User: The target is a PaaI family thioesterase from Gammaproteobacteria.

Target sequence: MVFEQGKTGIGSTEKLFDMFFTHVGTHRDLGLTLQNIEGDIAKIHLPFQSKHADSIENGSLHTTAIATAIDSACGCAVMLHLGKPAAIATVNLRIDYMRKPEPGRGLVIEASCYQYAEDFIYVGAAAYQVNSKIMCCNAVGIFKSDTPGPVLGMEIT

Starting nanobody binder, numbered sequentially along the chain: EVQLVESGGGVVQPGRSLRLSCAASGFLFFIATMHWVRQAPGKGLEWIGNIELGDETNYNPSLKSLVTISRDDSTNTLYLQMNSLRAEDTAIYYCAREKKGSSGSTEYKFDYWGKGTLVTVSS

This is the structural model for those sequences.
């Protein structure tokens, strides 16, 4: 698979990320979808769902849902960089929760790789409230691409 | 598309201060290492300094006492504060993004540049 195919975020790359979001149960439960790819930035939508809110009424997305979505978006950025599906493990992830999202609002997470050392890949991410340029969270993490285990939640033959 | 747009240049008297801005778009700004570089008329490029993830700054030793680099990650803006300007500071000032994966090199490599902003220091 040639990663640059569908350079505007369409084609085989879109299908790859769609599989990623539908075959991993946590991602499906969160409703994660690829919004767009711009250059080396993966843009992932985390919709608001009341079951993921921090209160029953008028709540905001809970930090656990946000953290999971950020980790998933970083994985997408790694696969974007590698140009292929891969078994990827999170080595660490540090998240700064700077602003609580408005109640009932989803987030768009933008993730991009910024440094490489052998099979360690350094990724940054930012979570923006939908229709806003204000960053709610930012994150940096280290991911390992040469790990045993399934790819996209599946055994690769 | 990555874009870098400098502003804040103009004519300024010697001894005055000036702050330049560089508006960035098309990439995740806060993780990038950003640089300021200048070119005086008829001269080569002169590196001014940089700012890294986590806001660590490094400066050209000959300019260190005269300049401060900062950034605002909420507005994707890089700044260069220049103090005690001299006629020799007349130059086109560029912001540039460090090429990904070049950290730890003894030589800086840039993949995107702005168009520059002219600063003229004149009596």
């Amino acid at each position: 698979m040639v990663f640059e195919q569908g350079k505007t975020g369409i084609g085989s790359t879109e299908k790859l990320f769609d599989m990623f979001f539908t075959h991993v149960g946590t991602h499906r439960d969160l409703g994660l979808t690829l919004q767009n790819i711009e250059g080396d930035i993966a843009k992932i939508h985390l919709p608001f769902q009341s079951k993921h809110a921090d209160s029953i009424e008028n709540g905001s997305l809970h930090t656990t849902a946000i953290a999971t979505a950020i980790d998933s978006a970083c994985g997408c950025a790694v696969m974007l960089h590698l140009g292929k599906p891969a078994a990827i493990a999170t080595v660490n992830l540090r998240i700064d929760y700077m602003r609580k999202p408005e109640p009932g609002r989803g987030l768009v997470i933008e993730a991009s790789c910024y440094q490489y050392a052998e099979d360690f890949i350094y990724v940054g991410a930012a979570a923006y409230q939908v229709n806003s340029k204000i960053m709610c969270c930012n994150a940096v993490g280290i991911f390992k691409s040469d790990t045993p285990g399934p790819v996209l939640g599946m055994e690769i033959t | 598309e990555v874009q870098l747009v400098e502003s804040g240049g103009g004519v300024v008297q010697p001894g005055r201060s000036l702050r330049l801005s560089c508006a960035a778009s098309g990439f995740l700004f806060f993780i990038a290492t950003m640089h300021w570089v200048r070119q005086a008329p008829g001269k080569g490029l002169e590196w001014i300094g940089n700012i890294e993830l986590g806001d660590e700054t490094n400066y050209n030793p000959s300019l260190k006492s005269l300049v401060t680099i900062s950034r605002d990650d909420s507005t994707n803006t890089l700044y260069l504060q220049m103090n005690s300007l001299r006629a020799e500071d007349t130059a086109i000032y560029y912001c540039a993004r460090e090429k990904k994966g070049s950290s730890g090199s003894t030589e800086y490599k840039f993949d995107y540049w702005g168009k520059g902003t002219l600063v003229t220091v004149s009596s």

All structures and outcomes here come from computation, not from experiment.

In the first trial, is K100->V in the binder predicted to weaken or strengthen association with the target?

Expert: It is predicted to weaken it. K100, in CDR3, forms a salt bridge with target D40 and hydrogen bonds with target S112 and the C113 backbone. Valine can make none of these and rests against target Y114 and Y116 instead, while binder L53 loses touch with target V140. The new packing apparently fails to repay those losses. The starting binder remains the parent sequence, on which the next trial builds.

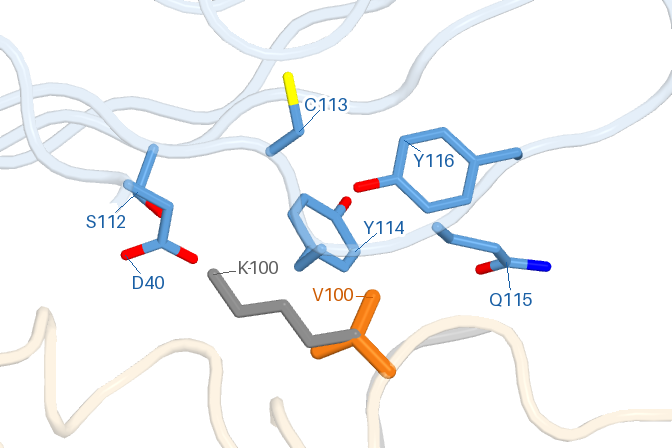
K100->V, with the old side chain gray, the new one orange, and target D40, S112, C113, Y114, Q115 and Y116 blue. The close-ups each come from a single predicted structure, whose polar contacts are dashed; the text goes by what most predictions agree on, which may be fewer bonds.

User: With F30->M/I31->V/S103->Y, would the binder be expected to lose grip?

Expert: Yes, its predicted grip loosens greatly. In the parent's CDR1, F30 lies against target A125 and N138, and I31 against target S112, Y114 and G124, while S103 in CDR3 grazes target Q115. The variant cannot be placed reliably on the target. Reshaping the hydrophobic CDR1 pair may spoil its fit to the strands, but no single replacement can be blamed.

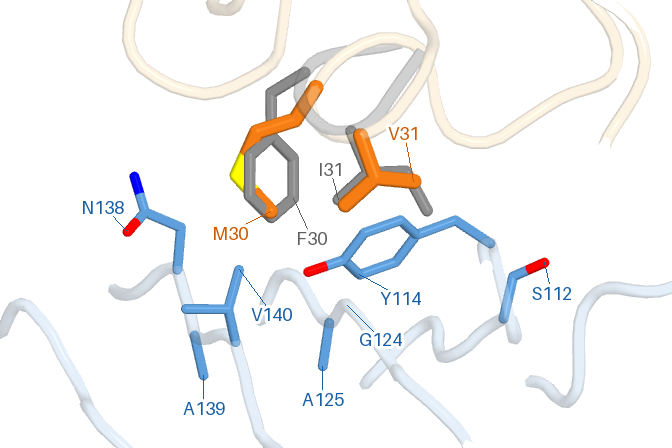
F30->M/I31->V, with target residues including S112, Y114, G124, A125 and N138.

User: Suppose E98->Q were present. Would the predicted binding be poorer?

Expert: No, it is predicted to be about as good as before. Neither side chain at this CDR3 position keeps a contact with the target. Binder L28 loses its packing against target S112 at no evident cost, and the parent sequence stays.

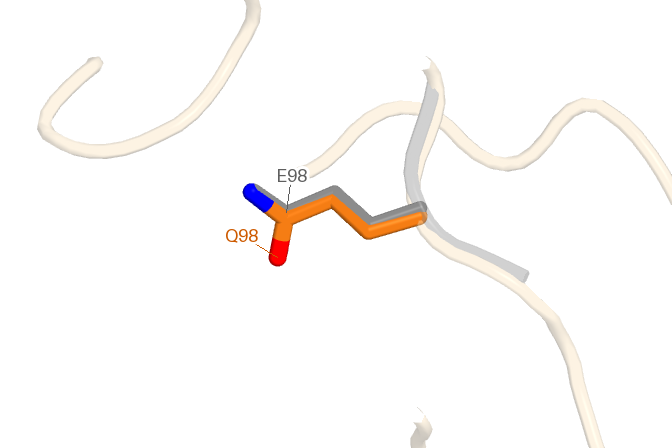
E98->Q, with no target residue near enough to draw.

User: Classify L28->Y/L53->F/G101->Q by predicted affinity: enhancing, reducing or neutral.

Expert: Strongly affinity-reducing in the prediction. In the parent, L28 of CDR1 sits against target S112, G124 and A125, L53 of CDR2 meets target Y114 and V140, and G101 of CDR3 skims target Y114, Q115 and Y116. No dependable binding arrangement emerges for the variant. Aromatic rings may be too bulky where the leucines fit, though this trial does not separate the three replacements.

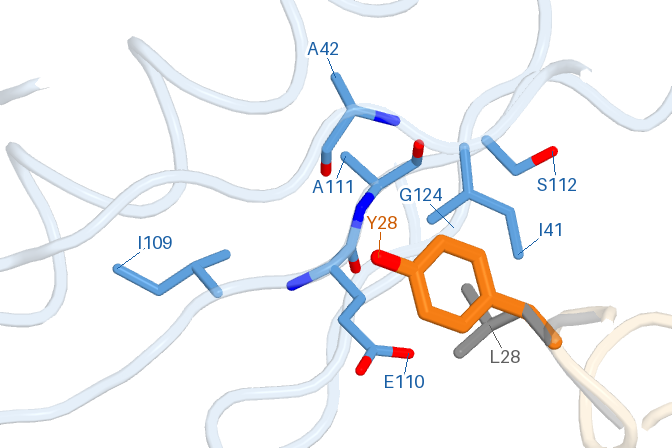
L28->Y laid onto the parent's pose, with target residues including I41, E110, A111, S112 and G124.

User: N58->D: keep or toss, going by predicted binding?

Expert: Either, as computed binding is essentially unaffected. This CDR2 position has no lasting target contact as an amide or an acid, so the added charge probably has little to act on. Binder I31 slips off target S112, and the replacement is not carried forward.

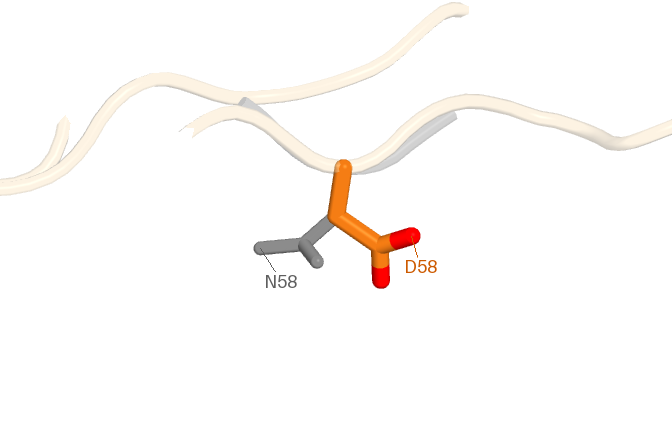
N58->D, with no target residue within drawing range.

User: True or false: F30->Y/S102->G/S103->I is predicted to bind less tightly than the parent sequence.

Expert: True, it is predicted to bind far less tightly. The parent's F30 ring rests on target A125 and N138, whereas its S102 and S103 only brush target Q115. The variant has no well-defined position on the target. Tyrosine adds a hydroxyl that may lack room or a hydrogen-bond partner there, but the two CDR3 replacements could also contribute.

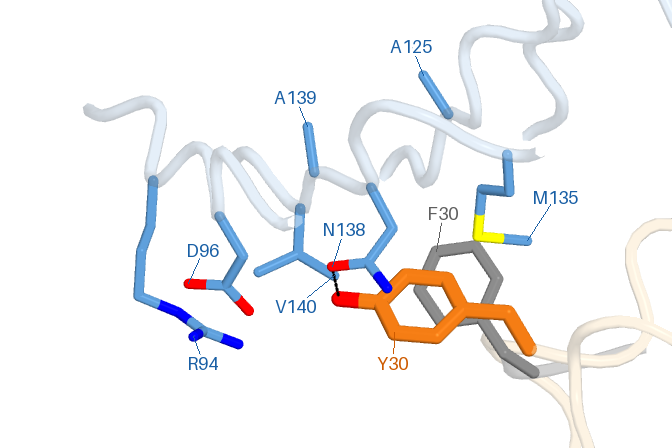
F30->Y, with target residues including R94, D96, A125, M135 and N138.

User: Does S102->G alone weaken or strengthen the modelled association?

Expert: It does neither in the prediction. Glycine gives up the serine's faint touch on target Q115, suggesting that this side chain contributes little. It also makes F30->Y or S103->I the likelier cause of the previous loss, although replacements can act differently together. The parent sequence is unchanged.

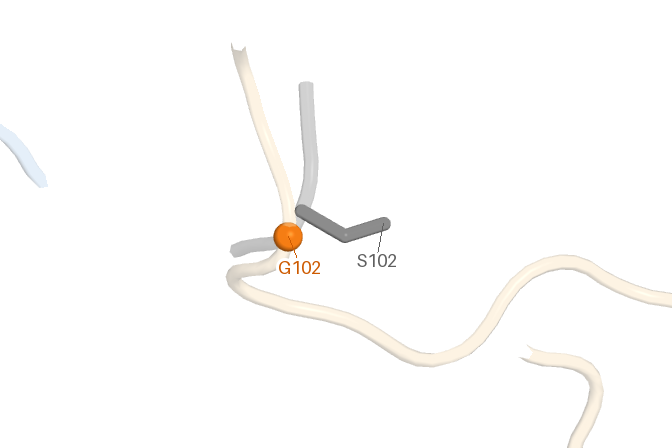
S102->G, with no target residue close enough to show.

User: If the E52->K variant were made, would it lose grip on the target?

Expert: No, its predicted grip stays about the same. Neither glutamate nor lysine at this CDR2 position engages the target consistently, which may be why even a charge reversal is tolerated. Binder L28 again comes away from target S112 without an apparent penalty. The parent sequence keeps E52.

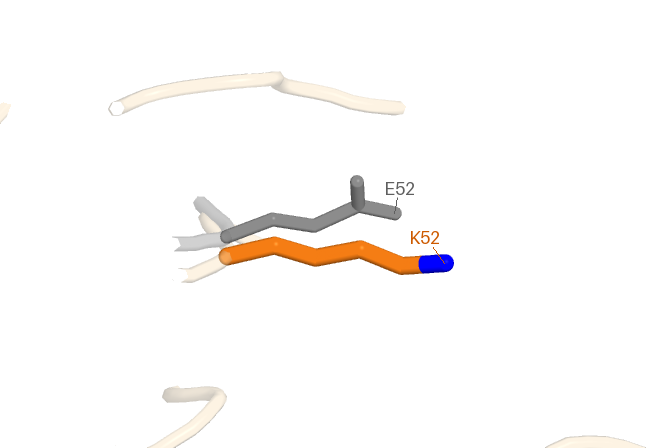
E52->K, with no target residue nearby to draw.

User: Suppose K100->R were present. Would this become a poorer binder?

Expert: No, it is expected to be about as good as before. Arginine keeps the positive charge and reproduces lysine's salt bridge with target D40, along with the hydrogen bonds to target S112 and the C113 backbone. Binder G101 gains a backbone hydrogen bond with target Y114, but no clear benefit follows. The two basic side chains seem to do the same job, and the parent sequence stays.

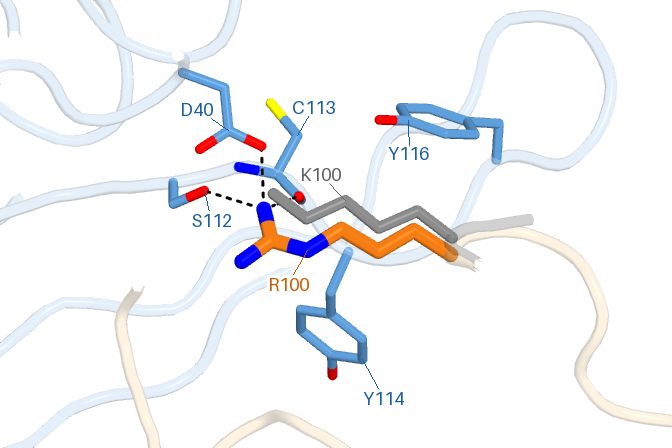
K100->R, with target D40, S112, C113, Y114 and Y116.

User: Classify L53->F alone as affinity-enhancing, affinity-reducing or neutral.

Expert: Affinity-reducing, as modelled. The leucine lies against target Y114 and V140, and with phenylalanine the binder's placement becomes uncertain. Both side chains are hydrophobic, so the larger, flat ring probably has an unsuitable shape for this spot. This replacement may account for part of the greater loss with L28->Y/L53->F/G101->Q.

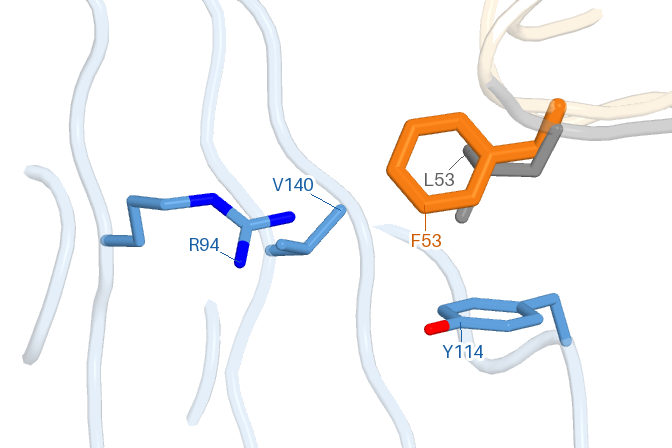
L53->F, with target R94, Y114 and V140.

User: G101->Q/S102->R/S103->V: keep or toss, binding-wise?

Expert: Keep; predicted binding improves, and this becomes the parent sequence. All three old residues only skim the target. Q101 still does, but R102 now lies against target Y116, and V103 nestles against target Q115, A117 and Y122 while forming a backbone-to-backbone hydrogen bond with Y116. Arginine's long side chain can cover an aromatic ring, and valine favors the extended backbone that pairs with a strand, so both plausibly help, though neither is tested alone.

Other contacts shift too. Binder K100 loses its salt bridge with target D40 and gains a hydrogen bond to target H81 and packing against Y114 and Y116. Binder L28 leaves target S112 and G124.

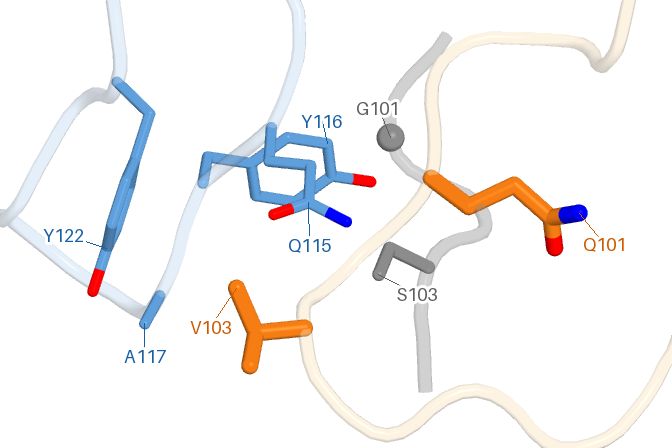
G101->Q/S103->V, with the old binder laid onto the new pose beside target Q115, Y116, A117 and Y122.

User: True or false: E56->T binds less tightly than the new parent sequence.

Expert: False; computed binding is roughly equal. This CDR2 position makes no sustained contact with the target before or after, so shortening the side chain and removing its charge probably leaves the interface much as it is. The replacement is not adopted.

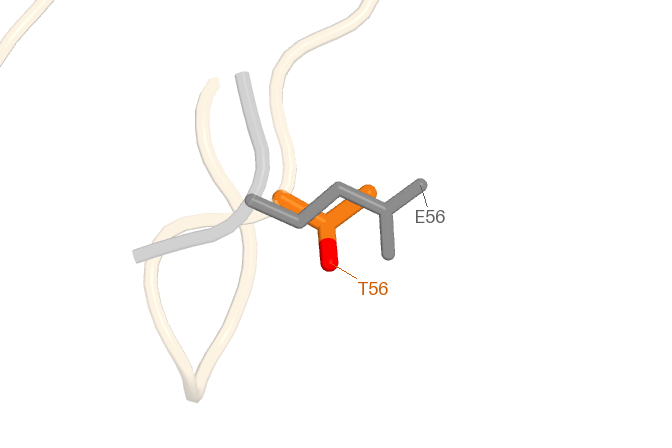
E56->T, with no target residue in range to show.

User: Does F30->N weaken or strengthen the association?

Expert: It sharply weakens the predicted association. Phenylalanine covers target A125 and N138, and with asparagine no trustworthy complex emerges. A small polar amide presumably cannot replace the broad nonpolar face of the ring. Because this is a single replacement, it points directly to the importance of binder F30.

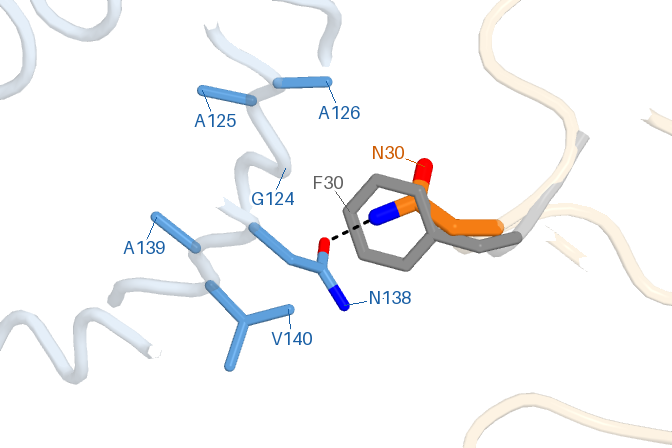
F30->N, with target G124, A125, A126, N138, A139 and V140.

User: If L28->F were made, would the binder lose grip?

Expert: Yes, its grip is predicted to loosen greatly. In the current parent, L28 rests against target E110 and A111, whereas the variant finds no reliable placement. Leucine can shift between neighbors on these strands, yet both variants with an aromatic residue here fare badly. A rigid ring may simply need more room than the site offers.

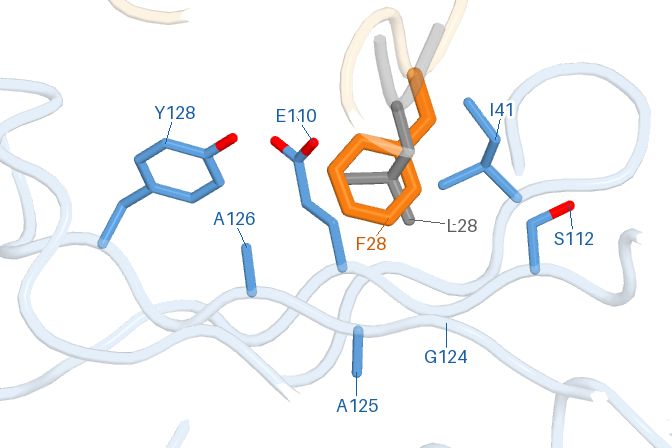
L28->F, with target residues including I41, E110, S112, A125 and Y128.

User: Suppose E98->Q were present in the current parent sequence. Would it become a poorer binder?

Expert: No, it is predicted to be a better one, and Q98 joins the parent sequence. Neither residue holds a contact with the target, so the contacts do not explain the gain. The same replacement is neutral in the starting binder. Removing the negative charge might suit the altered CDR3 loop, but that is conjecture.

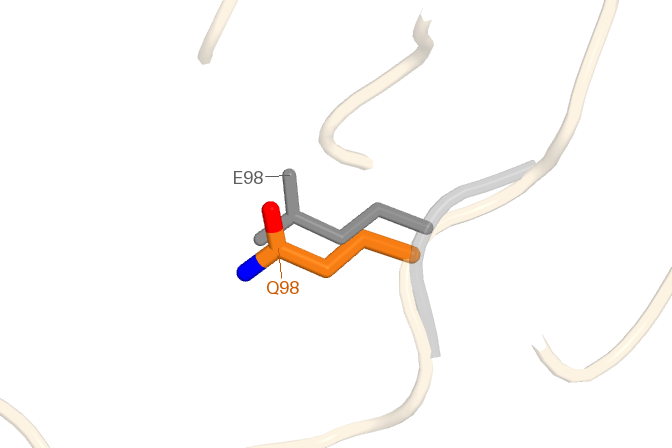
E98->Q, with no target residue sufficiently close to appear.

User: Classify K100->V in this parent as affinity-enhancing, affinity-reducing or neutral.

Expert: Affinity-enhancing in the prediction, so it is carried forward. Here K100 hydrogen bonds to target H81 and lies against H81, C113, Y114 and Y116. Valine gives up the hydrogen bond and fits against target Y114, Q115 and Y116. Meanwhile binder R97 gains a salt bridge with target D40, binder L28 picks up target A125, and binder L53 loses target V140.

In the first trial, this replacement costs the salt bridge to D40. Now lysine has no such bridge to lose and R97 supplies one, which may be why a compact hydrophobic side chain beside the two tyrosines pays off.

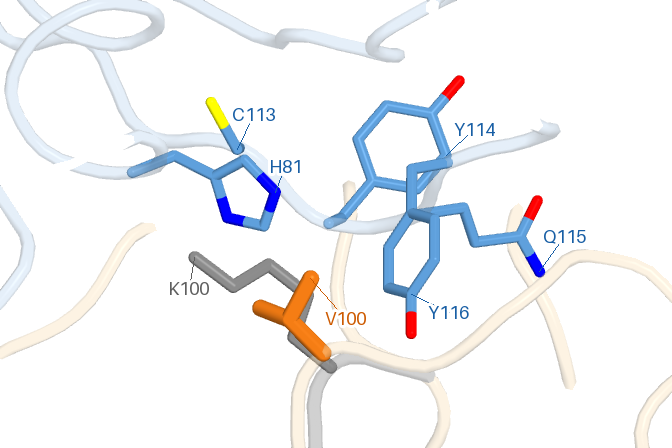
K100->V, with target H81, C113, Y114, Q115 and Y116.

User: F30->E: keep or toss?

Expert: Toss; predicted binding worsens severely. The ring that covers target A125 and N138 is gone, and the binder can no longer be positioned with confidence. Glutamate offers less nonpolar surface, and its charge is costly to bury. As with asparagine, the loss of the ring's packing is a likely cause.

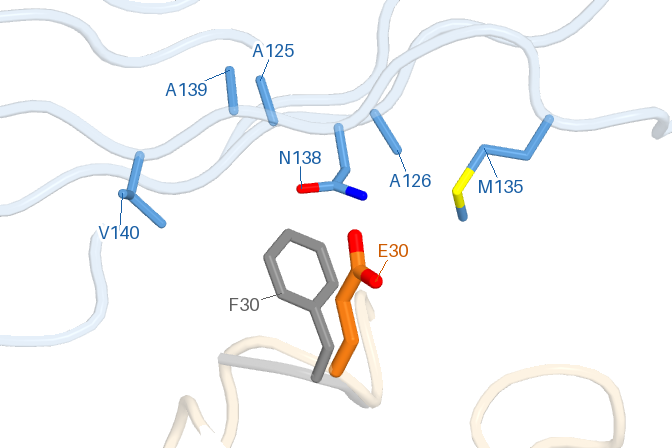
F30->E, with target A125, A126, M135, N138, A139 and V140.

User: Which design is best overall?

Expert: The one carrying E98->Q/K100->V/G101->Q/S102->R/S103->V. It is predicted to bind far better than the starting binder, with a confidently modelled interface.

Final sequence: EVQLVESGGGVVQPGRSLRLSCAASGFLFFIATMHWVRQAPGKGLEWIGNIELGDETNYNPSLKSLVTISRDDSTNTLYLQMNSLRAEDTAIYYCARQKVQRVGSTEYKFDYWGKGTLVTVSS

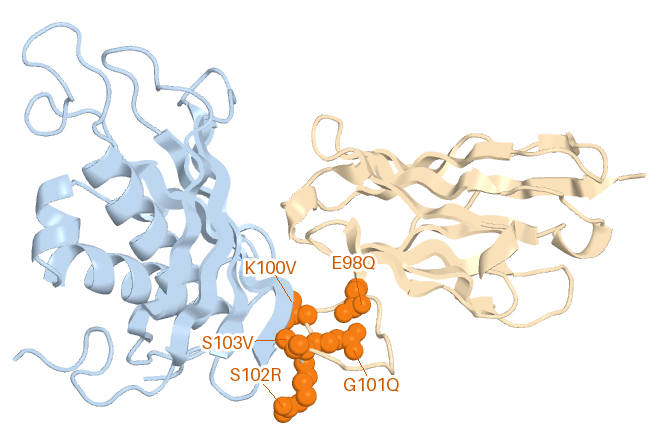
The whole final complex, with the target pale blue, the binder pale orange, and side chains that differ from the start as orange spheres.

User: What does this target want from a binder?

Expert: The predictions favor closely fitted hydrophobic side chains on the target's strands. Binder L28 meets target E110, A111 and A125, binder F30 covers target A125 and N138, binder I31 contacts target S112, Y114 and G124, and binder L53 also leans on Y114. They disfavor polar or charged residues at position 30 and aromatic rings at 28 and 53. I31 is never changed alone, so its tolerance is less clear.

In CDR3, they favor a loop that runs along target Y114 to A117, with compact valines at 100 and 103 and backbone hydrogen bonds from Q101 and V103 to target Y116. Arginines suit the acidic residues in the target's loops, with binder R97 pairing with D40 and binder R102 with E118. Binder D111 sits near the like-charged target D40, a possible repulsion that remains untested.

The replacements tried at binder positions 52, 56 and 58 make little predicted difference. Q98 and V100 are favored only after positions 101 to 103 have changed, and the predictions argue against removing a salt bridge to target D40 unless other contacts make up for it.